# A minibinder for a Treponema DUF4325 protein

The target is a DUF4325 domain-containing protein from Treponema, and the sequence used here may be a single domain of it.

Target: MEYQMDKYGTNITNEEVTSKLSNDIMKIINDTKDEIITLNFGNIKLLSTIAARSIFKPIADKYNLEKMFQRIEMLNVEKDLRVILNHALNSLVSET

Starting design: MSEILEQVRQERKIAEGFLKDPKNPEYNLSEETRRRQIAFFREELKTGNAEERAAIEEFIGLLYRAIEVLRAVNQ

Folding the sequences together gives this model.
């Protein structure tokens, strides 16, 4: 299943946007048993590290990081977004 | 700490890391992304208190320096 990360806009920098994204993704994970959820970042113009962390932390808290990554793939993550996502996800690893 | 102050604190780590080690890809954001950051934080200046505005202005300065270094490396 493919989920569009630009659903609520192309700039992901605030809690309103990140909470909606996180809730949508968690609902998909809960509603499917083993299906891979592909997050499409193709149209994202700006992603902050704290916003990326806000999306994934609630999911990682509920499913742990290992199970989260078994269910989630990321598509169209360009170089700049990869830098940001790496910082955000590494911060989650260091907390566990 | 306010949400914007924490955001500046976290995002400036990447700019500072780049300025200390421009060859490290962990900190290497494009000029386009850094200019989008500048535009975003300039809008945040409009509603920030004095502490928030000072932090944002300092961070925008770091972003401009990072762009200058990136341009020099890419020349």
């Amino acid at each position: 299943m493919e989920y569009q990360m630009d659903k609520y806009g192309t700039n992901i920098t605030n809690e309103e946007v990140t909470s909606k994204l996180s809730n949508d993704i968690m609902k998909i994970i809960n509603d499917t048993k083993d299906e891979i959820i592909t997050l499409n970042f193709g149209n994202i113009k700006l992603l902050s590290t704290i916003a990326a962390r806000s999306i994934f932390k609630p999911i990682a808290d509920k499913y742990n990081l290992e199970k989260m990554f078994q269910r989630i793939e990321m598509l169209n993550v360009e170089k700049d977004l990869r830098v940001i996502l790496n910082h955000a996800l590494n911060s989650l690893v260091s907390e566990t | 700490m306010s949400e914007i102050l924490e955001q500046v604190r976290q995002e400036r780590k990447i700019a500072e890391g780049f300025l200390k080690d421009p060859k490290n890809p962990e900190y290497n954001l494009s000029e386009e992304t850094r200019r989008r950051q500048i535009a975003f934080f300039r809008e945040e200046l409009k509603t920030g208190n004095a502490e928030e505005r000072a932090a944002i202005e300092e961070f925008i300065g770091l972003l401009y320096r990072a762009i200058e270094v990136l341009r020099a490396v890419n020349q």

The starting design is a helical minibinder of 75 residues. From its first helix, Q7 and E11 hydrogen-bond to the target around T13, S48 and T49. The loop that follows rests on the target helix bearing D80, V83, I84 and H87. From the binder's second helix, T33 meets target D80, while R36 and F40 lie against the target's K45 and L46 respectively.

All structures and effects on binding here come from computation, not experiment. Each variant is compared with the baseline, the best design up to that point, and every change is made in the binder.

## Helix 1, the loop and helix 2

What follows from combining E11I and Y27F? E11 lies against target S48 and T49, hydrogen-bonding to the side chain and backbone of T49. Y27 rests on target H87.

Result: Predicted affinity is far lower, and the variant cannot be placed reliably on the target. Isoleucine cannot make glutamate's side-chain hydrogen bonds, a plausible cause, but the loss of the tyrosine hydroxyl may also matter.

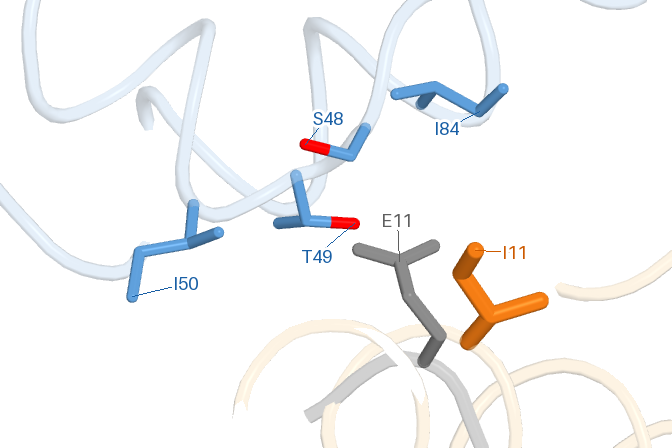
E11I near target S48, T49, I50 and I84, with the old side chain gray, the new one orange and target residues blue. Only one of the repeated predictions is pictured each time, with dashes for its possible hydrogen bonds; only those that persist from model to model count as bonds in the text.

What does N28E do in the loop, where the asparagine only grazes target K79, D80 and V83?

Result: Predicted affinity is about the same, so the baseline stands. E28 forms a salt bridge with target K79, while binder E26 stops resting against target H87. The two effects may cancel, or the bridge may be worth little in competition with water.

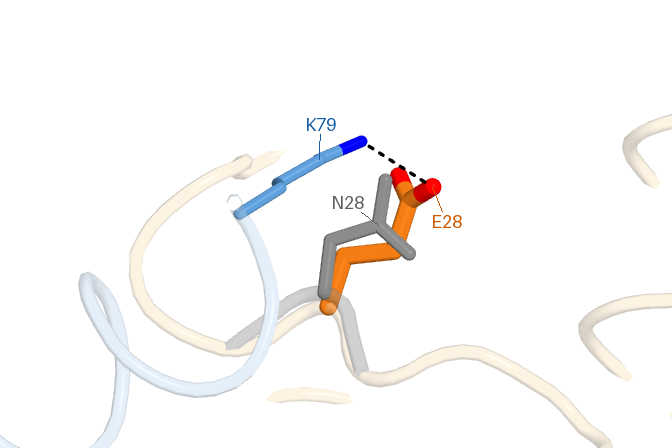
N28E beside target K79.

How does Q37M fare in helix 2, where the glutamine just brushes target L46?

Result: There is no real shift in predicted affinity, and Q37 stays. Methionine does settle against target L46, a sensible nonpolar pairing, but the added contact apparently contributes little.

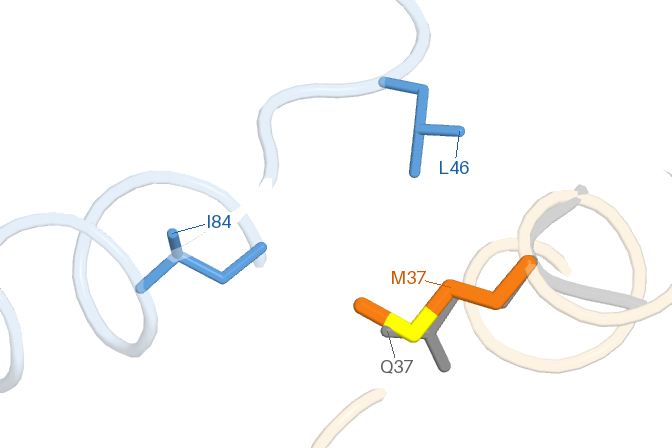
Q37M with target L46 and I84.

What happens with S30E? This loop serine hydrogen-bonds to target D80 through both its backbone and its side chain.

Result: The variant has far lower predicted affinity and no trustworthy binding position. Glutamate probably fits poorly here because it replaces a small hydrogen-bond donor with a longer, negative group next to the target's aspartate.

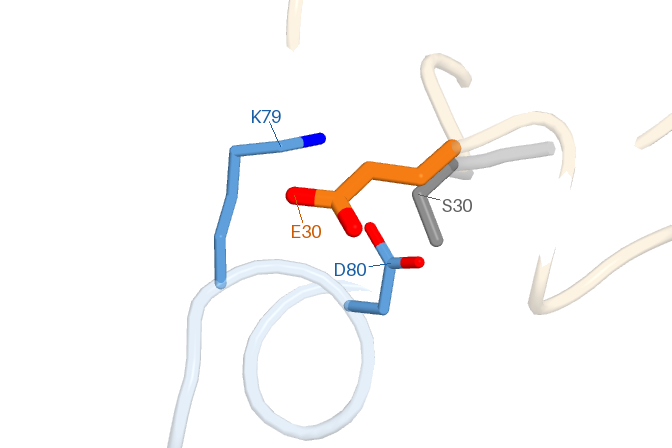
S30E near target K79 and D80.

## Helix 1 beside target T49

What is the effect of Q10A together with R36A? Q10 has only a glancing contact with target T49. R36, in helix 2, lies along target K45 and hydrogen-bonds to its backbone, which brings two positive charges close.

Result: Predicted affinity holds roughly level, and neither change is kept. A10 nestles against target T49 and I50, while A36 retains just a faint contact with target L46. Losing the hydrogen bond may be offset by relief of charge repulsion or by the closer fit at position 10.

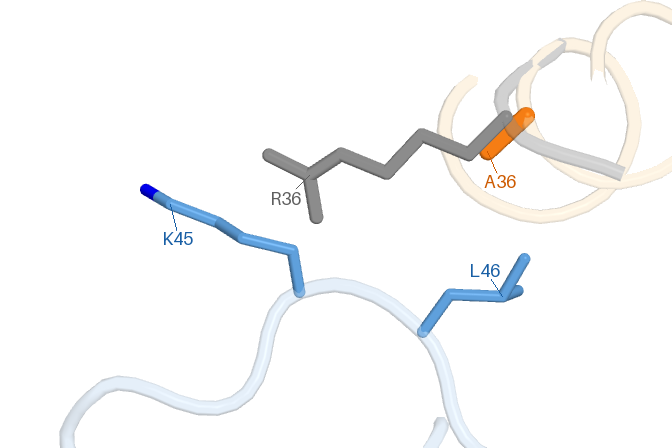
R36A beside target K45 and L46.

What does E11F do on its own, replacing the glutamate that touches target S48 and hydrogen-bonds to T49?

Result: Predicted affinity is lower. The ring touches target S48, but the contacts with T49 are gone. Both nonpolar replacements at this position come with a loss, which suggests that this part of the target needs a hydrogen-bond partner.

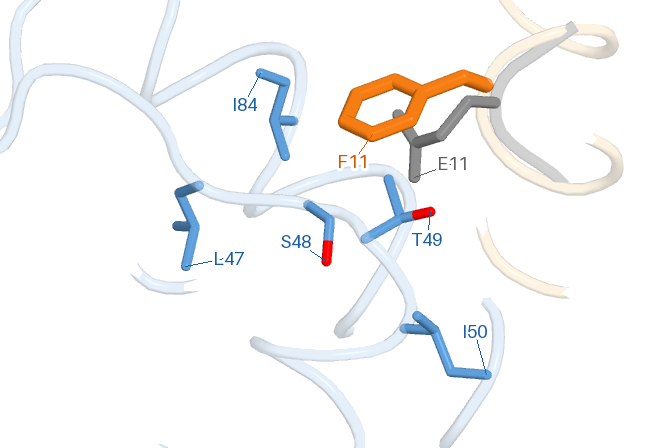
E11F among target L47, S48, T49, I50 and I84.

How does the design respond to Q10G, which removes the side chain that skims target T49?

Result: Predicted affinity is higher, and Q10G enters the baseline. G10 itself still hardly meets T49, but its neighbours shift. Binder E3 now touches target N14 and hydrogen-bonds to the backbone of target E15. Binder Q7 settles against target T13, and both it and binder E6 leave target I50. Glycine usually destabilizes a helix, but here it may let helix 1 sit differently.

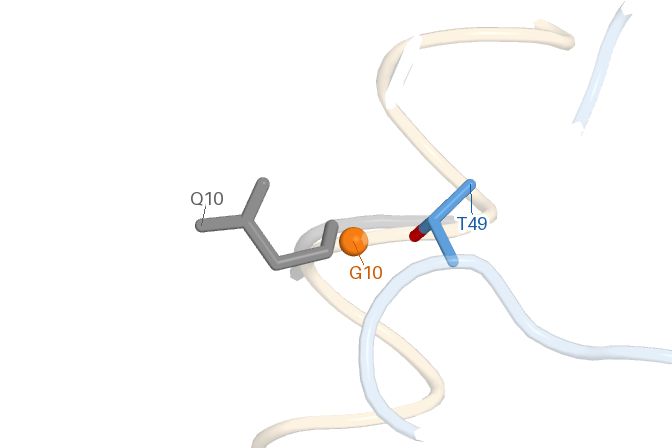
Q10G next to target T49.

## Around target D80

What comes of S30D, which puts a short acid in place of the serine hydrogen-bonded to target D80?

Result: Predicted affinity falls far below the baseline, and no dependable model of the complex emerges. As with glutamate, repulsion from D80 and loss of the hydroxyl are likely causes.

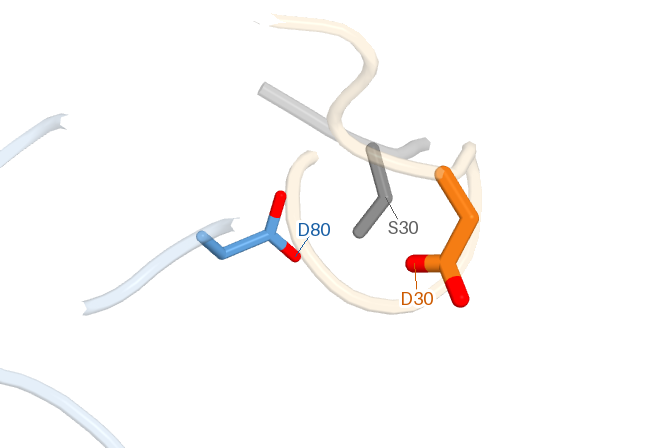
S30D beside target D80, with the variant laid onto the earlier design's pose.

And what of S30K, which gives that same partner of target D80 a positive charge?

Result: This too has far lower predicted affinity. K30 keeps the backbone hydrogen bond and lies against target D80, but it makes neither a side-chain hydrogen bond nor a salt bridge. Binder E26 also loses its snug contact with target H87. Since both charges fare badly, serine's small size and well-placed hydroxyl are probably what count.

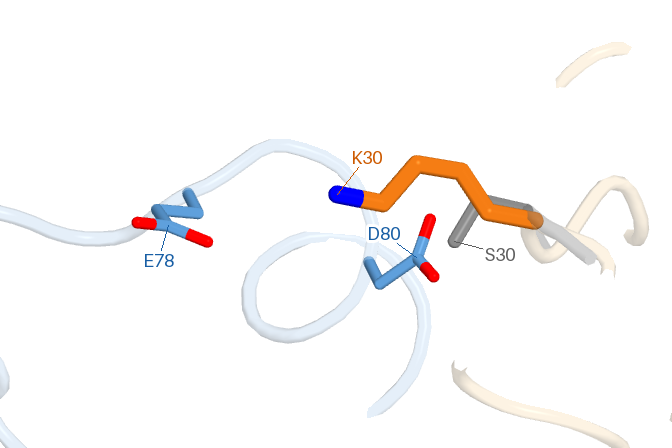
S30K with target E78 and D80.

What does T33K do in helix 2, where the threonine touches and hydrogen-bonds to target D80?

Result: A large drop in predicted affinity follows. K33 reaches target L46 and D80 but forms no hydrogen bond or salt bridge. It may be holding an unpaired charge against a partly nonpolar surface.

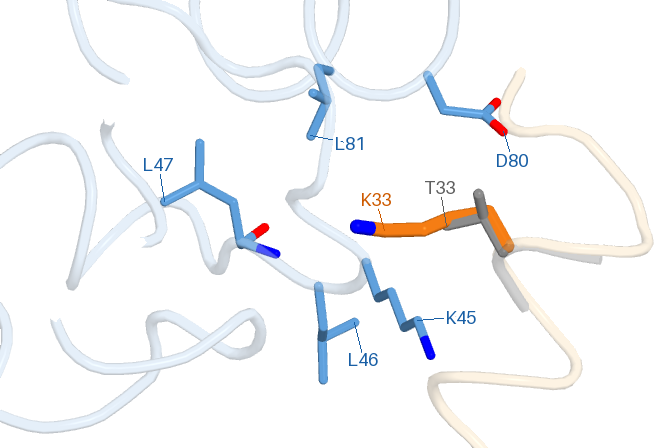
T33K among target K45, L46, L47, D80 and L81.

How do T33Y and Q37A fare together? T33 hydrogen-bonds to target D80, and Q37 only brushes target L46.

Result: The pair gives higher predicted affinity, and both changes join the baseline. Y33 gives up the bond to D80, but lies against target L46 and D80 and hydrogen-bonds to the backbone of target L47. A37 remains in marginal contact with L46. A ring that covers surface and ends in a hydroxyl appears to suit this site, though alanine may help by making room, and the credit cannot be divided.

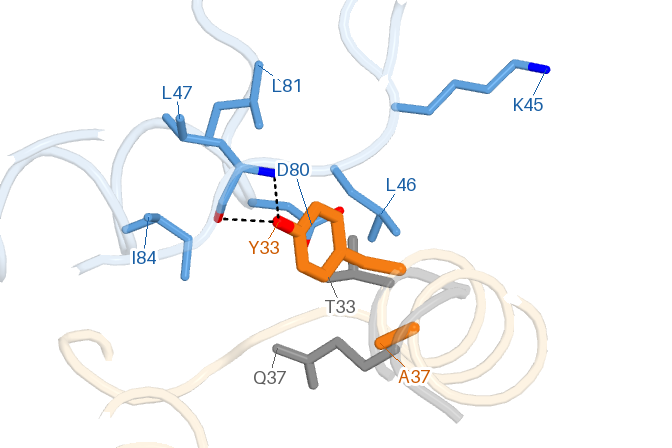
T33Y and Q37A with target K45, L46, L47, D80, L81 and I84.

What does N28E do on this baseline, where N28 lightly touches target D80 and V83?

Result: Predicted affinity again shows no clear difference, and N28 stays. The salt bridge to target K79 reappears, and binder Y33 adds a contact with target L81. This time binder E26 keeps its place on target H87, so the bridge itself seems to offer little.

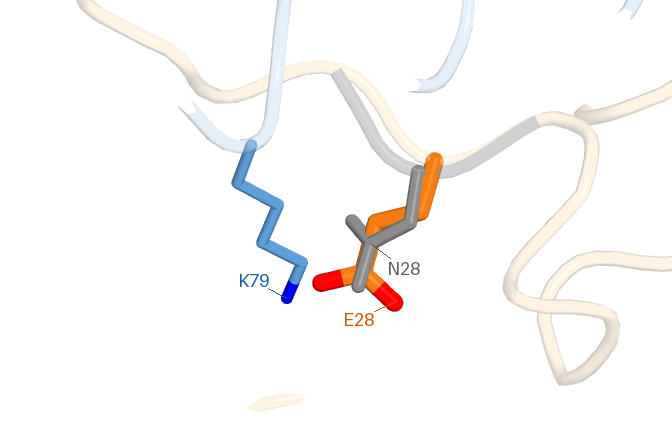
N28E and target K79.

## Helix 2 along target K45 and L46

What is the effect of R36Y? The arginine now rests on target K45 and L46 and hydrogen-bonds to the K45 backbone.

Result: The variant about matches the baseline in predicted affinity and is not adopted. Y36 still covers K45 and L46, but it touches and hydrogen-bonds to target N11 in place of the backbone bond. Binder F40 also reaches target N11, and binder E3 presses against the similarly charged target E15. This looks like an even exchange of contacts.

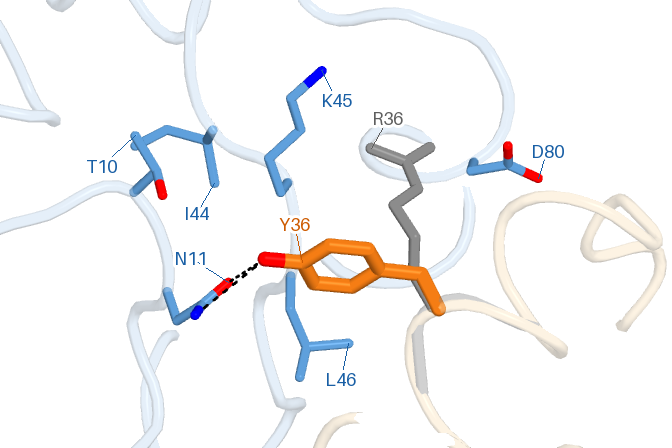
R36Y with target T10, N11, I44, K45, L46 and D80.

What happens when E6D accompanies R36D? E6, in helix 1, scarcely reaches target I50, while R36 lies across target K45 and L46.

Result: Predicted affinity is much lower. D6 stays marginal, D36 has no lasting contact with the target despite the nearby lysine, and binder E3 again crowds target E15. Lost contact at position 36 is an incomplete explanation, since the earlier alanine variant was tolerated. The added negative charge or aspartate's poor fit in helices may contribute, and either change could be responsible.

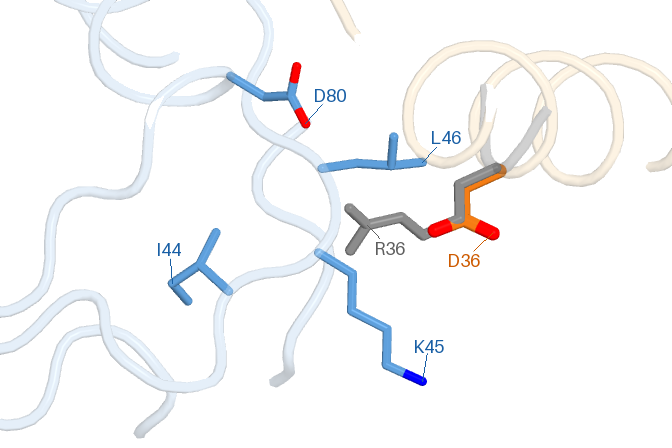
R36D near target I44, K45, L46 and D80.

How does Y33N fare, replacing the ring that spans target L46 and D80 and bonds to the L47 backbone?

Result: The change brings far lower predicted affinity. N33 touches only target D80, apparently too short to reach L46 or L47. This shows that the baseline depends on its tyrosine in these predictions, though it does not settle whether A37 also helps.

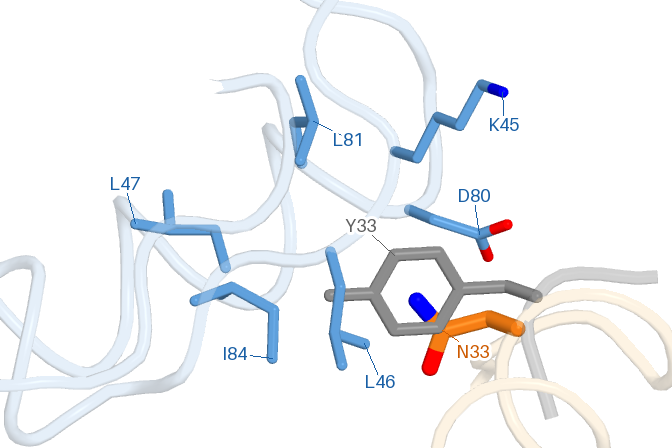
Y33N among target K45, L46, L47, D80, L81 and I84.

## The rim of the interface and beyond

What does Q7I do in helix 1? In the current baseline, Q7 rests against target T13 without the hydrogen bonds it made at the start.

Result: Predicted affinity is higher, and Q7I is carried forward. I7 keeps the contact with target T13 and adds target I50, although binder E3 sits near the negative charge of target E15. With no hydrogen bond to lose, a branched nonpolar side chain probably fills this space better than an amide.

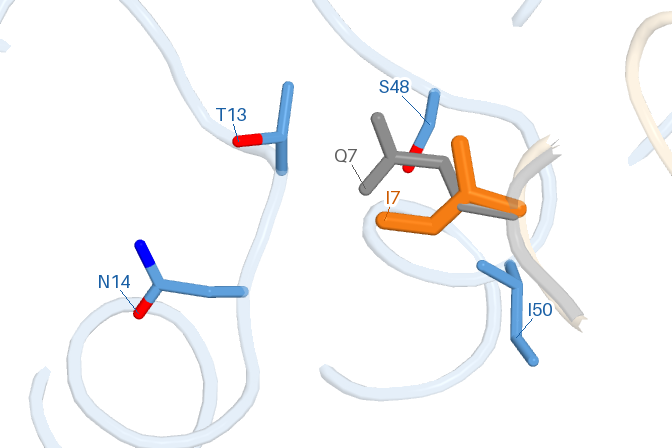
Q7I with target T13, N14, S48 and I50.

What follows from E26D with R42N? In the loop, E26 rests on target H87 and hydrogen-bonds to it through the binder's backbone. R42, in helix 2, makes no consistent target contact.

Result: Predicted affinity is far lower, and the binder adopts a different pose. D26 now hydrogen-bonds to target N11 and, through its backbone, to target T13, while N42 has no lasting contact. The shorter acid may weaken the hold on H87, but an effect of R42N on the binder's fold cannot be excluded.

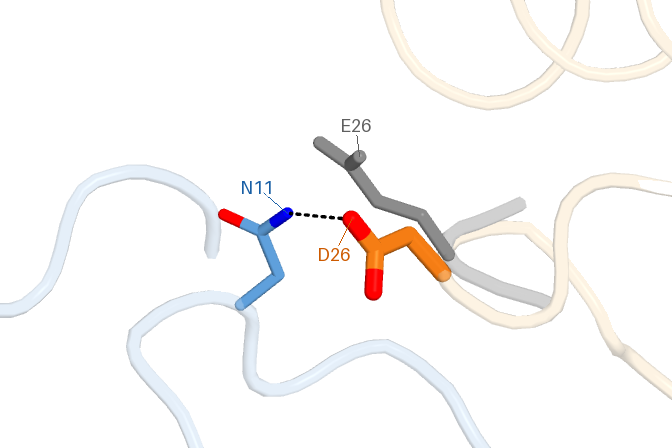
E26D near target N11, with the old binder laid onto the new pose.

How does N28E fare alongside E51Y? N28 now makes a backbone hydrogen bond to target K79, and E51, in helix 3, lies outside the interface.

Result: Predicted affinity is essentially unchanged, and neither change is retained. E28 trades the backbone bond for the familiar salt bridge with target K79, and Y51 stays clear of the target. Once more the bridge brings no evident advantage.

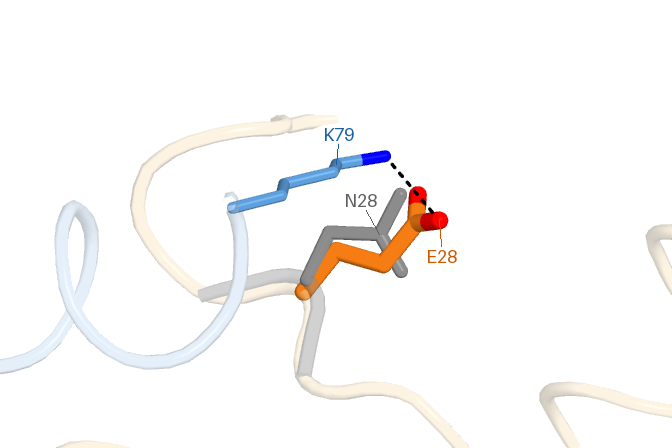
N28E alongside target K79.

What does T47V do, at a helix 2 position with no regular target contact?

Result: Predicted affinity stays where it was, and so does the baseline. Valine is close to threonine in shape and likewise does not engage the target, which probably explains the indifference.

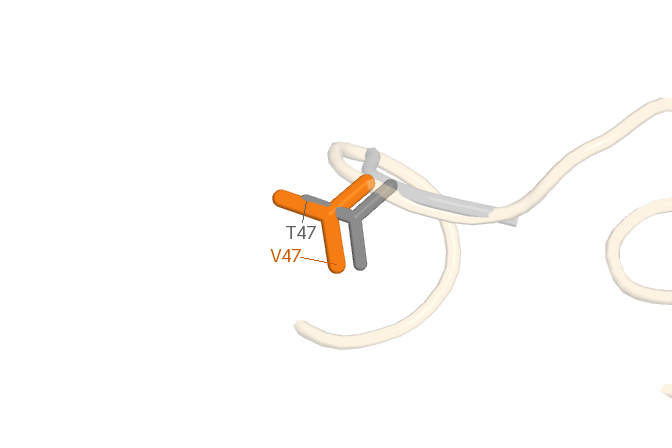
T47V, with no target residue close enough to be drawn.

## What this target wants

The best design carries Q7I, Q10G, T33Y and Q37A. Its predicted affinity is far higher than that of the start, and its interface is modelled with confidence.

Final design: MSEILEIVRGERKIAEGFLKDPKNPEYNLSEEYRRRAIAFFREELKTGNAEERAAIEEFIGLLYRAIEVLRAVNQ

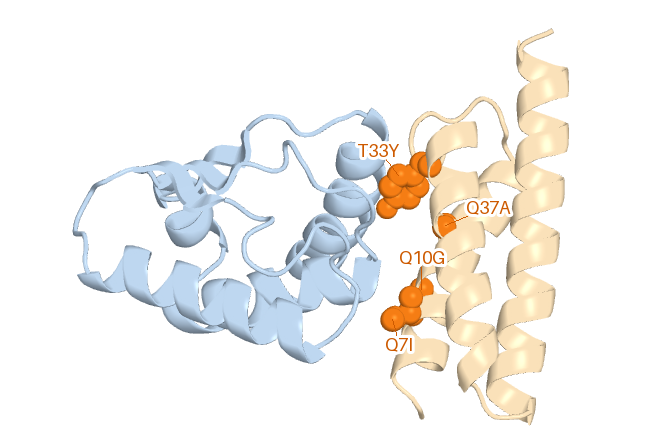
The whole final complex, with the target pale blue, the binder pale orange and the side chains that differ from the start as orange spheres.

The predictions favor keeping two polar anchors: binder E11, hydrogen-bonded to target T49, and the small binder S30, hydrogen-bonded to target D80. They also favor tyrosine at binder position 33, modelled with alanine at 37, where it covers target L46 and reaches the L47 backbone. In helix 1 they prefer glycine at 10 and a nonpolar isoleucine at 7, between target T13 and I50.

Binder I14, E26 and Y27 surround target H87, binder L29 lies on target D80, V83 and I84, and binder F40 covers target T13 and L46. These contacts persist, though none of these residues was changed alone. Binder position 36 accepts arginine or tyrosine, and a salt bridge from position 28 to target K79 adds no clear predicted affinity.

The predictions argue against nonpolar residues at binder position 11, either charge at 30, and lysine or asparagine at 33. Aspartate at 26 or 36 calls for caution, though each appeared only with a second change. Overall, they favor well-placed hydrogen bonds and close nonpolar contact over simply setting an opposite charge beside a charged target residue.